Mutations in a minibinder against a cyanobacterial EF-hand domain-containing protein

The target was an EF-hand domain-containing protein from Cyanobacteriota, or possibly one domain of it.

Target sequence: MNTQLVNSLVQIIESLTPEERTLLFEQLRSKSIQVTAGVCGGQPRIRNTRIPVWTLVAFRQQGADDEELLRNYPSLTSSDLSAAWAYYEQHREEGDRAIAALDEDGDG

Starting binder sequence: EDVADMSAEELAKLIISKAKDPSVSRSEIKSILIKAHSRAKDEKAFDSSARRVYNIIDNEIKNGNLSKSTKSTLNYILKNVKIQLKFGGPQ

Predicted structure:
Amino acid sequence: MNTQLVNSLVQIIESLTPEERTLLFEQLRSKSIQVTAGVCGGQPRIRNTRIPVWTLVAFRQQGADDEELLRNYPSLTSSDLSAAWAYYEQHREEGDRAIAALDEDGDG
Amino acid sequence: EDVADMSAEELAKLIISKAKDPSVSRSEIKSILIKAHSRAKDEKAFDSSARRVYNIIDNEIKNGNLSKSTKSTLNYILKNVKIQLKFGGPQ
Repeated sequence: MNTQLVNSLVQIIESLTPEERTLLFEQLRSKSIQVTAGVCGGQPRIRNTRIPVWTLVAFRQQGADDEELLRNYPSLTSSDLSAAWAYYEQHREEGDRAIAALDEDGDG
Repeated sequence: EDVADMSAEELAKLIISKAKDPSVSRSEIKSILIKAHSRAKDEKAFDSSARRVYNIIDNEIKNGNLSKSTKSTLNYILKNVKIQLKFGGPQ
């Protein structure tokens, strides 16, 4: 772990104005979860992968823990999962509608 | 070992067989399914195989002589197949 690098980043972030800090977090968040027309049906996905957030959320609701998800999707990191969970909590109604549609398609 | 070469029928039979084996976890069976479908040649092949696997397993649940524990495991697997068909499978 590079503690010096982390401390330097904290100092830089602390020197930002509130507006600059907001922009930084928006840019970091947008790199973690992306929504692109024509990719995954326009669903939110992890970074530049084709792994949809709603797939991960639906599997977790079935009982999958982070270890199982990382094992099945080796391109993902724990940070990616944390970003997916945060995205779902901020877009809960959208995610719940998408997941609920599974029951309609499967006739129960 | 080479689940990528399995037909949908062979894959479904393997999954049903593993669901009957008490030493095999649900997570292990799910991994077999995801691995097999991650190697599909294209999205159409994935969709066709996944739908066929779903139908075979669903029919076995309804018409087979299966224990309650095996049915529960297979229903869990069917939900995984539906999720992958709806949102897209692993890449």

Every structure and outcome described here was predicted by computation, and none came from a measurement.

1. The first mutant combined p.Lys82Val, in helix 4 of the binder, with p.Pro90Asn, in its C-terminal loop. Against the starting design, the initial incumbent, the pair was predicted to be harmful. Lys82 had hydrogen-bonded to the backbone of target Leu102, which a valine side chain cannot do, and Pro90 had rested against target Tyr73. The mutant could not be placed reliably on the target, and neither mutation could be blamed individually.

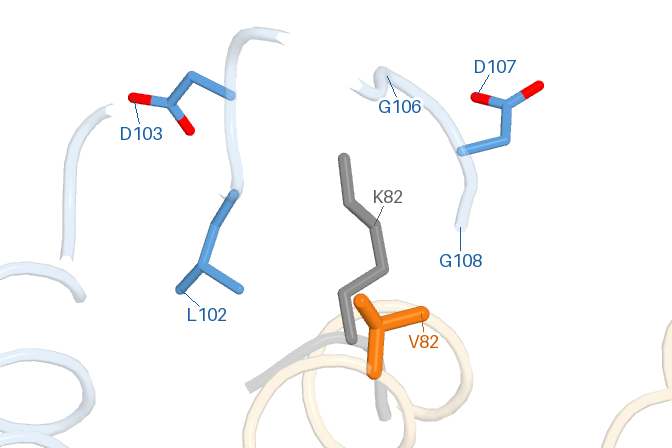
The site of p.Lys82Val near target Leu102 and Gly106, with the old side chain in gray, the new one in orange and target residues in blue. These views use one predicted model apiece and draw its polar contacts as dashes; a bond that most other predictions lack is treated as absent in the text.

2. On its own, p.Asn80Leu in helix 4 was predicted to be harmful, and the incumbent stayed. Asn80 had lain against target Phe59 while hydrogen-bonding to target Gln62. Leucine is similar in size but has no amide, so losing that polar group may have mattered, although the mutant gave no trustworthy complex in which to check.

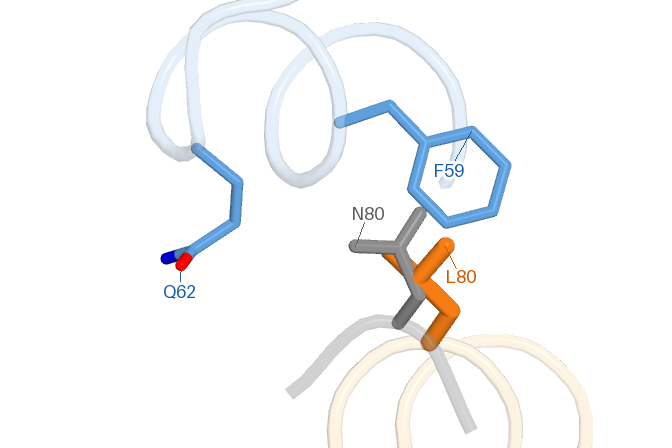
The p.Asn80Leu mutation beside target Phe59 and Gln62.

3. Two helix 4 mutations, p.Lys82Arg and p.Phe87Tyr, were together predicted to be harmful. Lys82 had bonded to the backbone of target Leu102, while Phe87 had nestled among target Gln43, Pro52, Trp54, Thr55, Ala98, Ile99 and Leu102. A tyrosine hydroxyl could be costly to bury in this largely nonpolar pocket, but with two changes and no dependable binding geometry, the cause remained open.

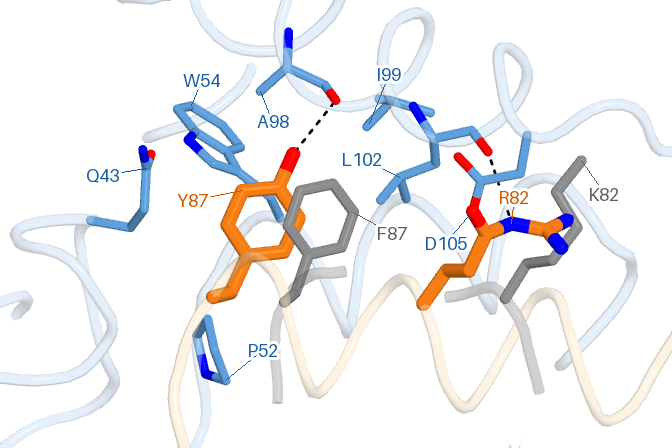
The p.Phe87Tyr and p.Lys82Arg mutations, with target residues including Trp54, Ile99, Leu102 and Asp105.

4. The helix 2 mutation p.Lys30Arg was predicted to be very helpful, and this mutant became the incumbent. Lys30 had touched target Phe59 and formed a salt bridge with target Glu68. Arginine kept both interactions and also reached target Ala64, perhaps because its broad, flat guanidinium group offers more packing surface with the same charge. Elsewhere, binder Ser27 switched its hydrogen bond from target Arg71 to Glu68, binder Ile34 met target Phe59, and binder Tyr76 bonded to the backbone of target Gln62.

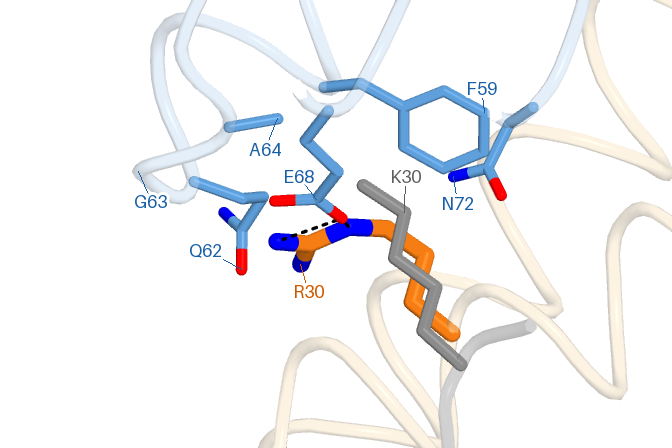
The p.Lys30Arg mutation with target Phe59, Ala64 and Glu68.

5. In helix 4, p.Asn80Tyr was predicted to be very harmful and was not kept. The incumbent's Asn80 sat against target Phe59, whereas the mutant had no convincing placement on the target. A bulky ring may have been hard to accommodate where a compact amide had fitted.

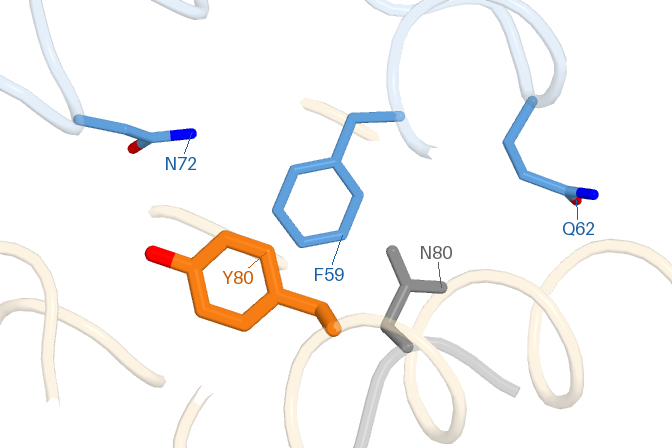
The p.Asn80Tyr mutation near target Phe59, Gln62 and Asn72.

6. The prediction for p.Gln84Leu, also in helix 4, was that it would be helpful, and it joined Arg30 in the incumbent. Both glutamine and leucine leaned on target Phe59, so the gain involved no new partner. A plausible reading is that a hydrocarbon side chain suited the aromatic ring better than a polar amide did at this position.

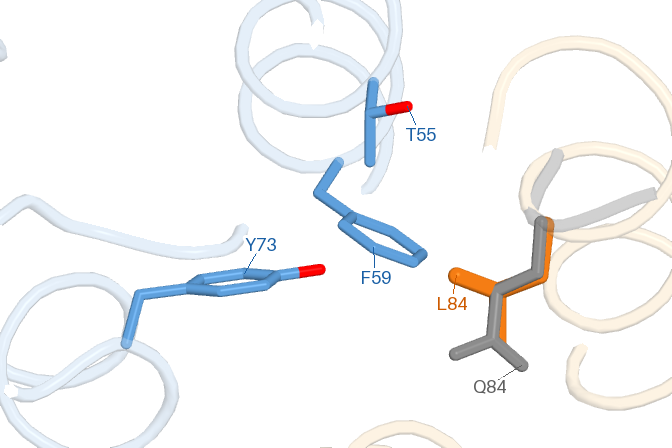
The p.Gln84Leu mutation with target Thr55, Phe59 and Tyr73.

7. Pairing p.Ile34Leu in helix 2 with p.Lys79His in helix 4 was predicted to be harmful. Leu34 retained isoleucine's contacts with target Phe59, Asn72 and Tyr73. His79 touched target Gln62, as lysine had, and added a hydrogen bond to it. Binder His37 and Ser38 gained hydrogen bonds to target Tyr73 and the Asn72 backbone, respectively, while binder Tyr76 lost its packing against target Gln62. These mostly added contacts did not explain the outcome.

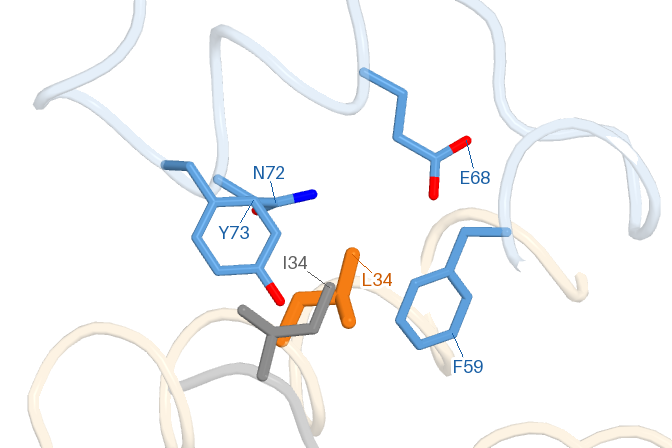
The p.Ile34Leu mutation among target Phe59, Glu68, Asn72 and Tyr73.

8. A mutant carrying p.Ser31Phe in helix 2 and p.Leu84Phe in helix 4 came next, and the combination was predicted to be very harmful. Position 31 traded a hydrogen bond to target Asn72 for simple packing, while position 84 remained against target Phe59. Either the lost bond or crowding by the larger rings could have been responsible, and the incumbent kept Ser31 and Leu84.

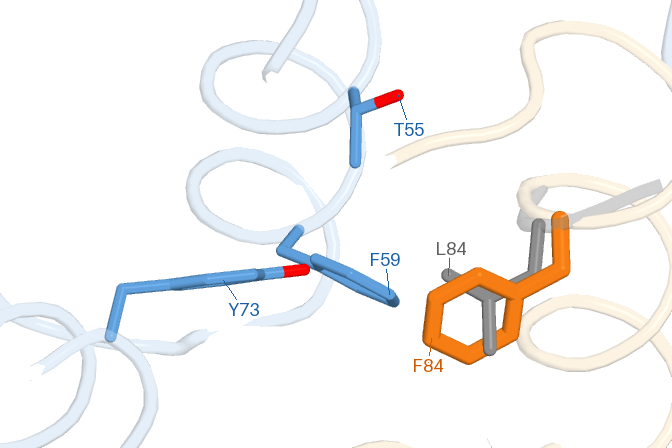
The p.Leu84Phe mutation beside target Thr55, Phe59 and Tyr73.

9. Tested alone, p.Ile34Leu was predicted to be very harmful. Leucine again touched the same target residues as isoleucine, Phe59, Asn72 and Tyr73, and binder His37 and Ser38 again gained hydrogen bonds, so the contacts offered no explanation. Isoleucine branches closer to the backbone, and that shape may have fitted better. Comparison with mutant 7 suggested that His79 had softened the damage there.

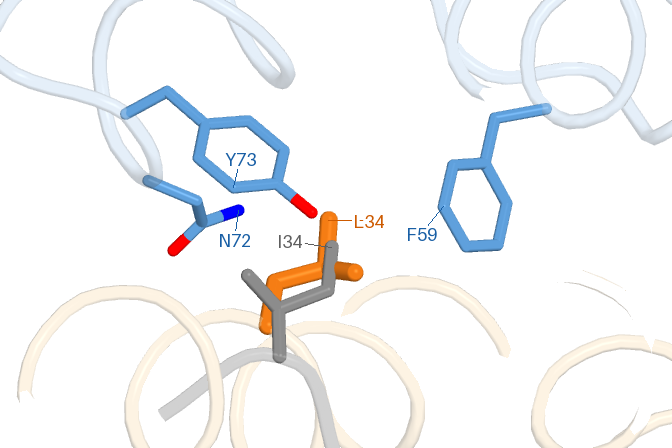
The p.Ile34Leu mutation with target Phe59, Asn72 and Tyr73.

10. Back in helix 4, p.Phe87Met was predicted to be very harmful. Methionine still reached target Trp54, Thr55, Ala98, Ile99 and Leu102, and binder Ile83 gained a contact with that leucine. However, position 87 lost both its packing against target Gln43 and its backbone hydrogen bond to that residue. A flexible chain probably filled the pocket less well than a rigid ring, despite being hydrophobic too.

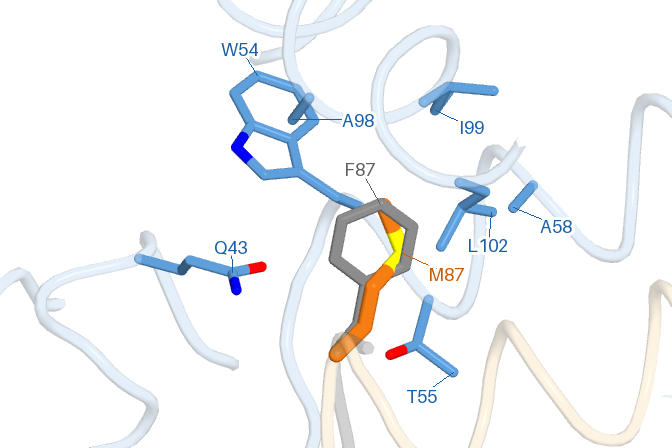
The p.Phe87Met mutation among target residues including Gln43, Trp54, Ile99 and Leu102.

11. Together, p.Ile34Tyr in helix 2 and p.Lys79Asn in helix 4 were predicted to be very harmful. Tyr34 stayed on target Phe59 and Asn72 but exchanged target Tyr73 for Glu68. The shorter Asn79 gave up lysine's contact with target Gln62 and found no lasting replacement. Hydrogen bonds from binder Ser31 to target Asn72 and from the binder's Phe87 backbone to target Gln43 also disappeared, suggesting a disturbance that spread beyond the mutated sites.

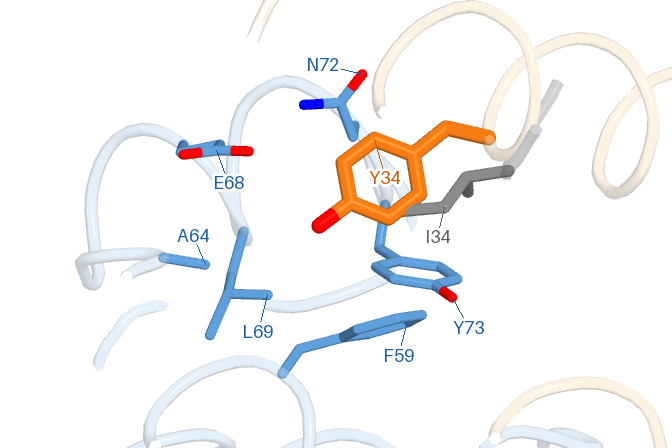
The p.Ile34Tyr mutation near target Phe59, Glu68, Asn72 and Tyr73.

12. In helix 2, p.Ser31Arg was predicted to be harmless but about level with the incumbent, which stayed. Serine's hydrogen bond to target Asn72 gave way to packing against target Arg71 and Asn72. This brought the new positive charge close to that of Arg71, so repulsion and the lost bond may have offset the extra packing.

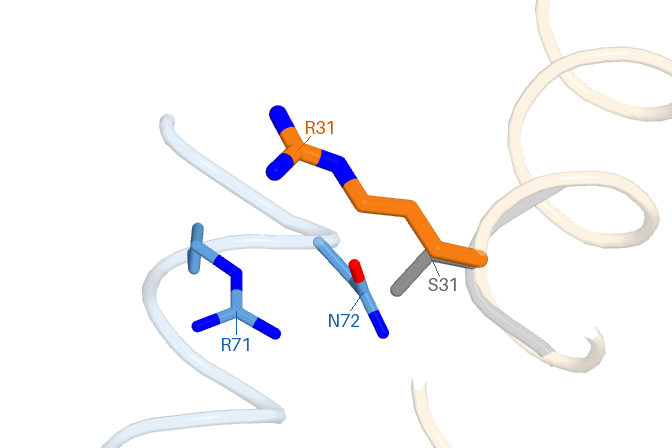
The p.Ser31Arg mutation next to target Arg71 and Asn72.

13. The combination of p.Lys35Tyr in helix 2 and p.Pro90Tyr in the terminal loop was predicted to be helpful, and both entered the incumbent. Lys35 had lacked a consistent partner, whereas Tyr35 lay against target Asn72. Pro90 had only grazed target Cys40 and Arg50, but Tyr90 rested on Arg50, and their backbones shared a hydrogen bond. Replacing proline frees a backbone NH and relaxes the chain's geometry, which may have allowed this pairing. Binder Lys82 also bonded to the backbone of target Gly106, and the backbone of binder Gly88 to target Thr55. Neither tyrosine was tested alone, so the credit belonged to the pair.

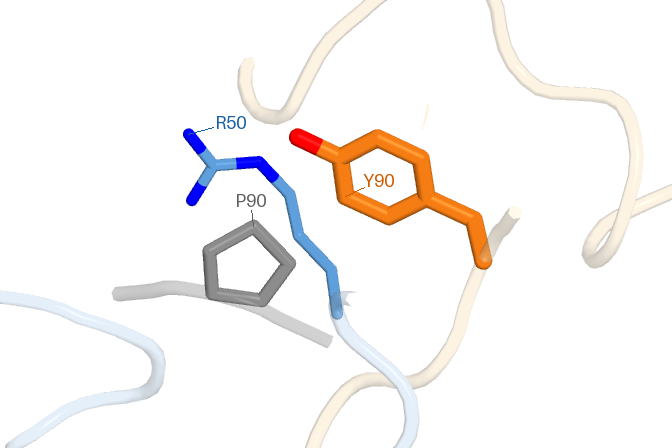
The p.Pro90Tyr mutation beside target Arg50, with the old binder superimposed on the new pose.

14. Introducing p.Arg39Pro in helix 2 alongside p.Asn80Tyr in helix 4 was predicted to be very harmful. Neither residue at position 39 engaged the target consistently, and Tyr80 touched target Phe59 as asparagine had. The backbone of binder Gly89 gained a bond to target Tyr73, but binder Arg30 lost target Ala64 and binder Lys82 lost its bond to target Gly106. Proline tends to disrupt helices, and Tyr80 had fared badly in mutant 5, so either could have contributed.

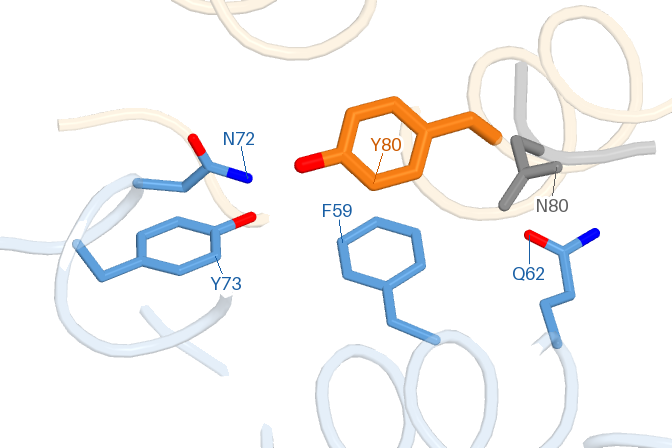
The p.Asn80Tyr mutation with target Phe59, Gln62, Asn72 and Tyr73.

15. The single mutation p.Ile34Thr was predicted to be very harmful. Threonine preserved the contacts with target Phe59, Asn72 and Tyr73 and added a hydrogen bond to Asn72, while binder His37 engaged target Tyr73. Farther away, binder Lys82 lost its bond to target Gly106, and binder Lys86 its salt bridge with target Asp105. Threonine branches like isoleucine but is smaller and polar, so this site appeared to need nonpolar bulk as well as shape.

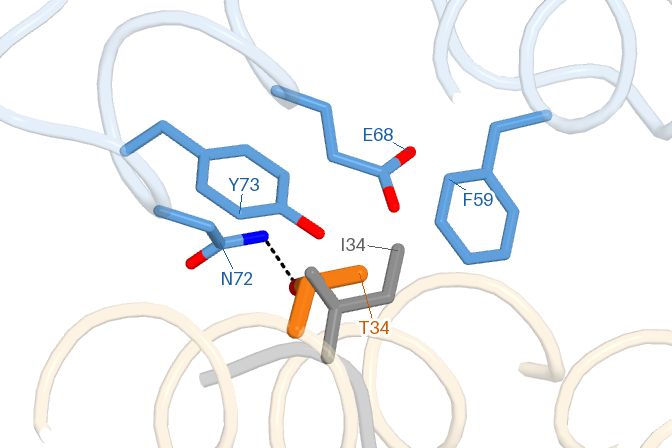
The p.Ile34Thr mutation among target Phe59, Glu68, Asn72 and Tyr73.

16. In the terminal loop, p.Gly89Asp was predicted to be very harmful. Glycine had only brushed target Arg50, Ile51, Pro52 and Tyr73. Aspartate formed a salt bridge with target Arg50 and both touched target Cys40 and bonded to its backbone. Yet the flanking binder residues, Gly88 and Tyr90, lost their backbone hydrogen bonds to target Thr55 and Arg50. Glycine's flexibility may have permitted a loop shape worth more than the new charge pair.

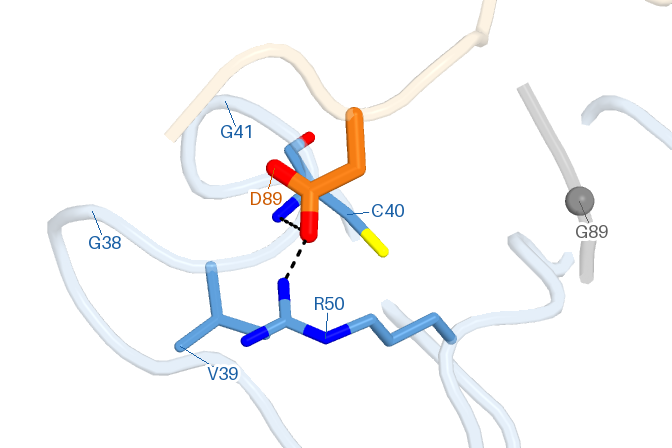
The p.Gly89Asp mutation near target Cys40 and Arg50, with the old binder superimposed on the new pose.

The best design overall was mutant 13, which carried p.Lys30Arg, p.Lys35Tyr, p.Gln84Leu and p.Pro90Tyr. It was predicted to be far better than the starting design, and its interface was modelled with confidence.

Final binder sequence: EDVADMSAEELAKLIISKAKDPSVSRSEIRSILIYAHSRAKDEKAFDSSARRVYNIIDNEIKNGNLSKSTKSTLNYILKNVKILLKFGGYQ

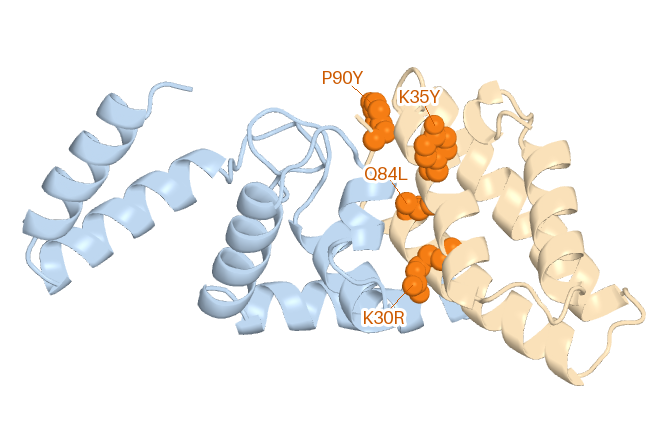
The whole final complex, with the target in pale blue, the binder in pale orange and side chains that differ from the start as orange spheres.

The predictions favored a binder that surrounded target Phe59 with closely fitting side chains. On the binder, this meant isoleucine at 34, leucine at 84 and the compact asparagine at 80, alongside Ile83, which was never varied. Binder position 87 did best with phenylalanine in the pocket lined by target Trp54, Ile99 and Leu102.

Around that core, the favored design had arginine at 30 to pair with target Glu68, and tyrosines at 35 and 90, supported only as a pair, against target Asn72 and Arg50. It retained a flexible glycine at 89 and a hydrogen-bonding serine at 31, where arginine was also tolerated. Binder Lys82 and Lys86 supplied polar links to target Gly106 and Asp105, though their individual worth was not isolated.

The predictions argued against leucine or threonine at binder position 34, leucine or tyrosine at 80, methionine at 87 and aspartate at 89. Tyrosine at 34 or 87, phenylalanine at 31 or 84 and proline at 39 were suspect only as members of harmful pairs. Above all, the predictions favored preserving the nonpolar fit and the loop's backbone hydrogen bonds over adding polar contacts at their expense.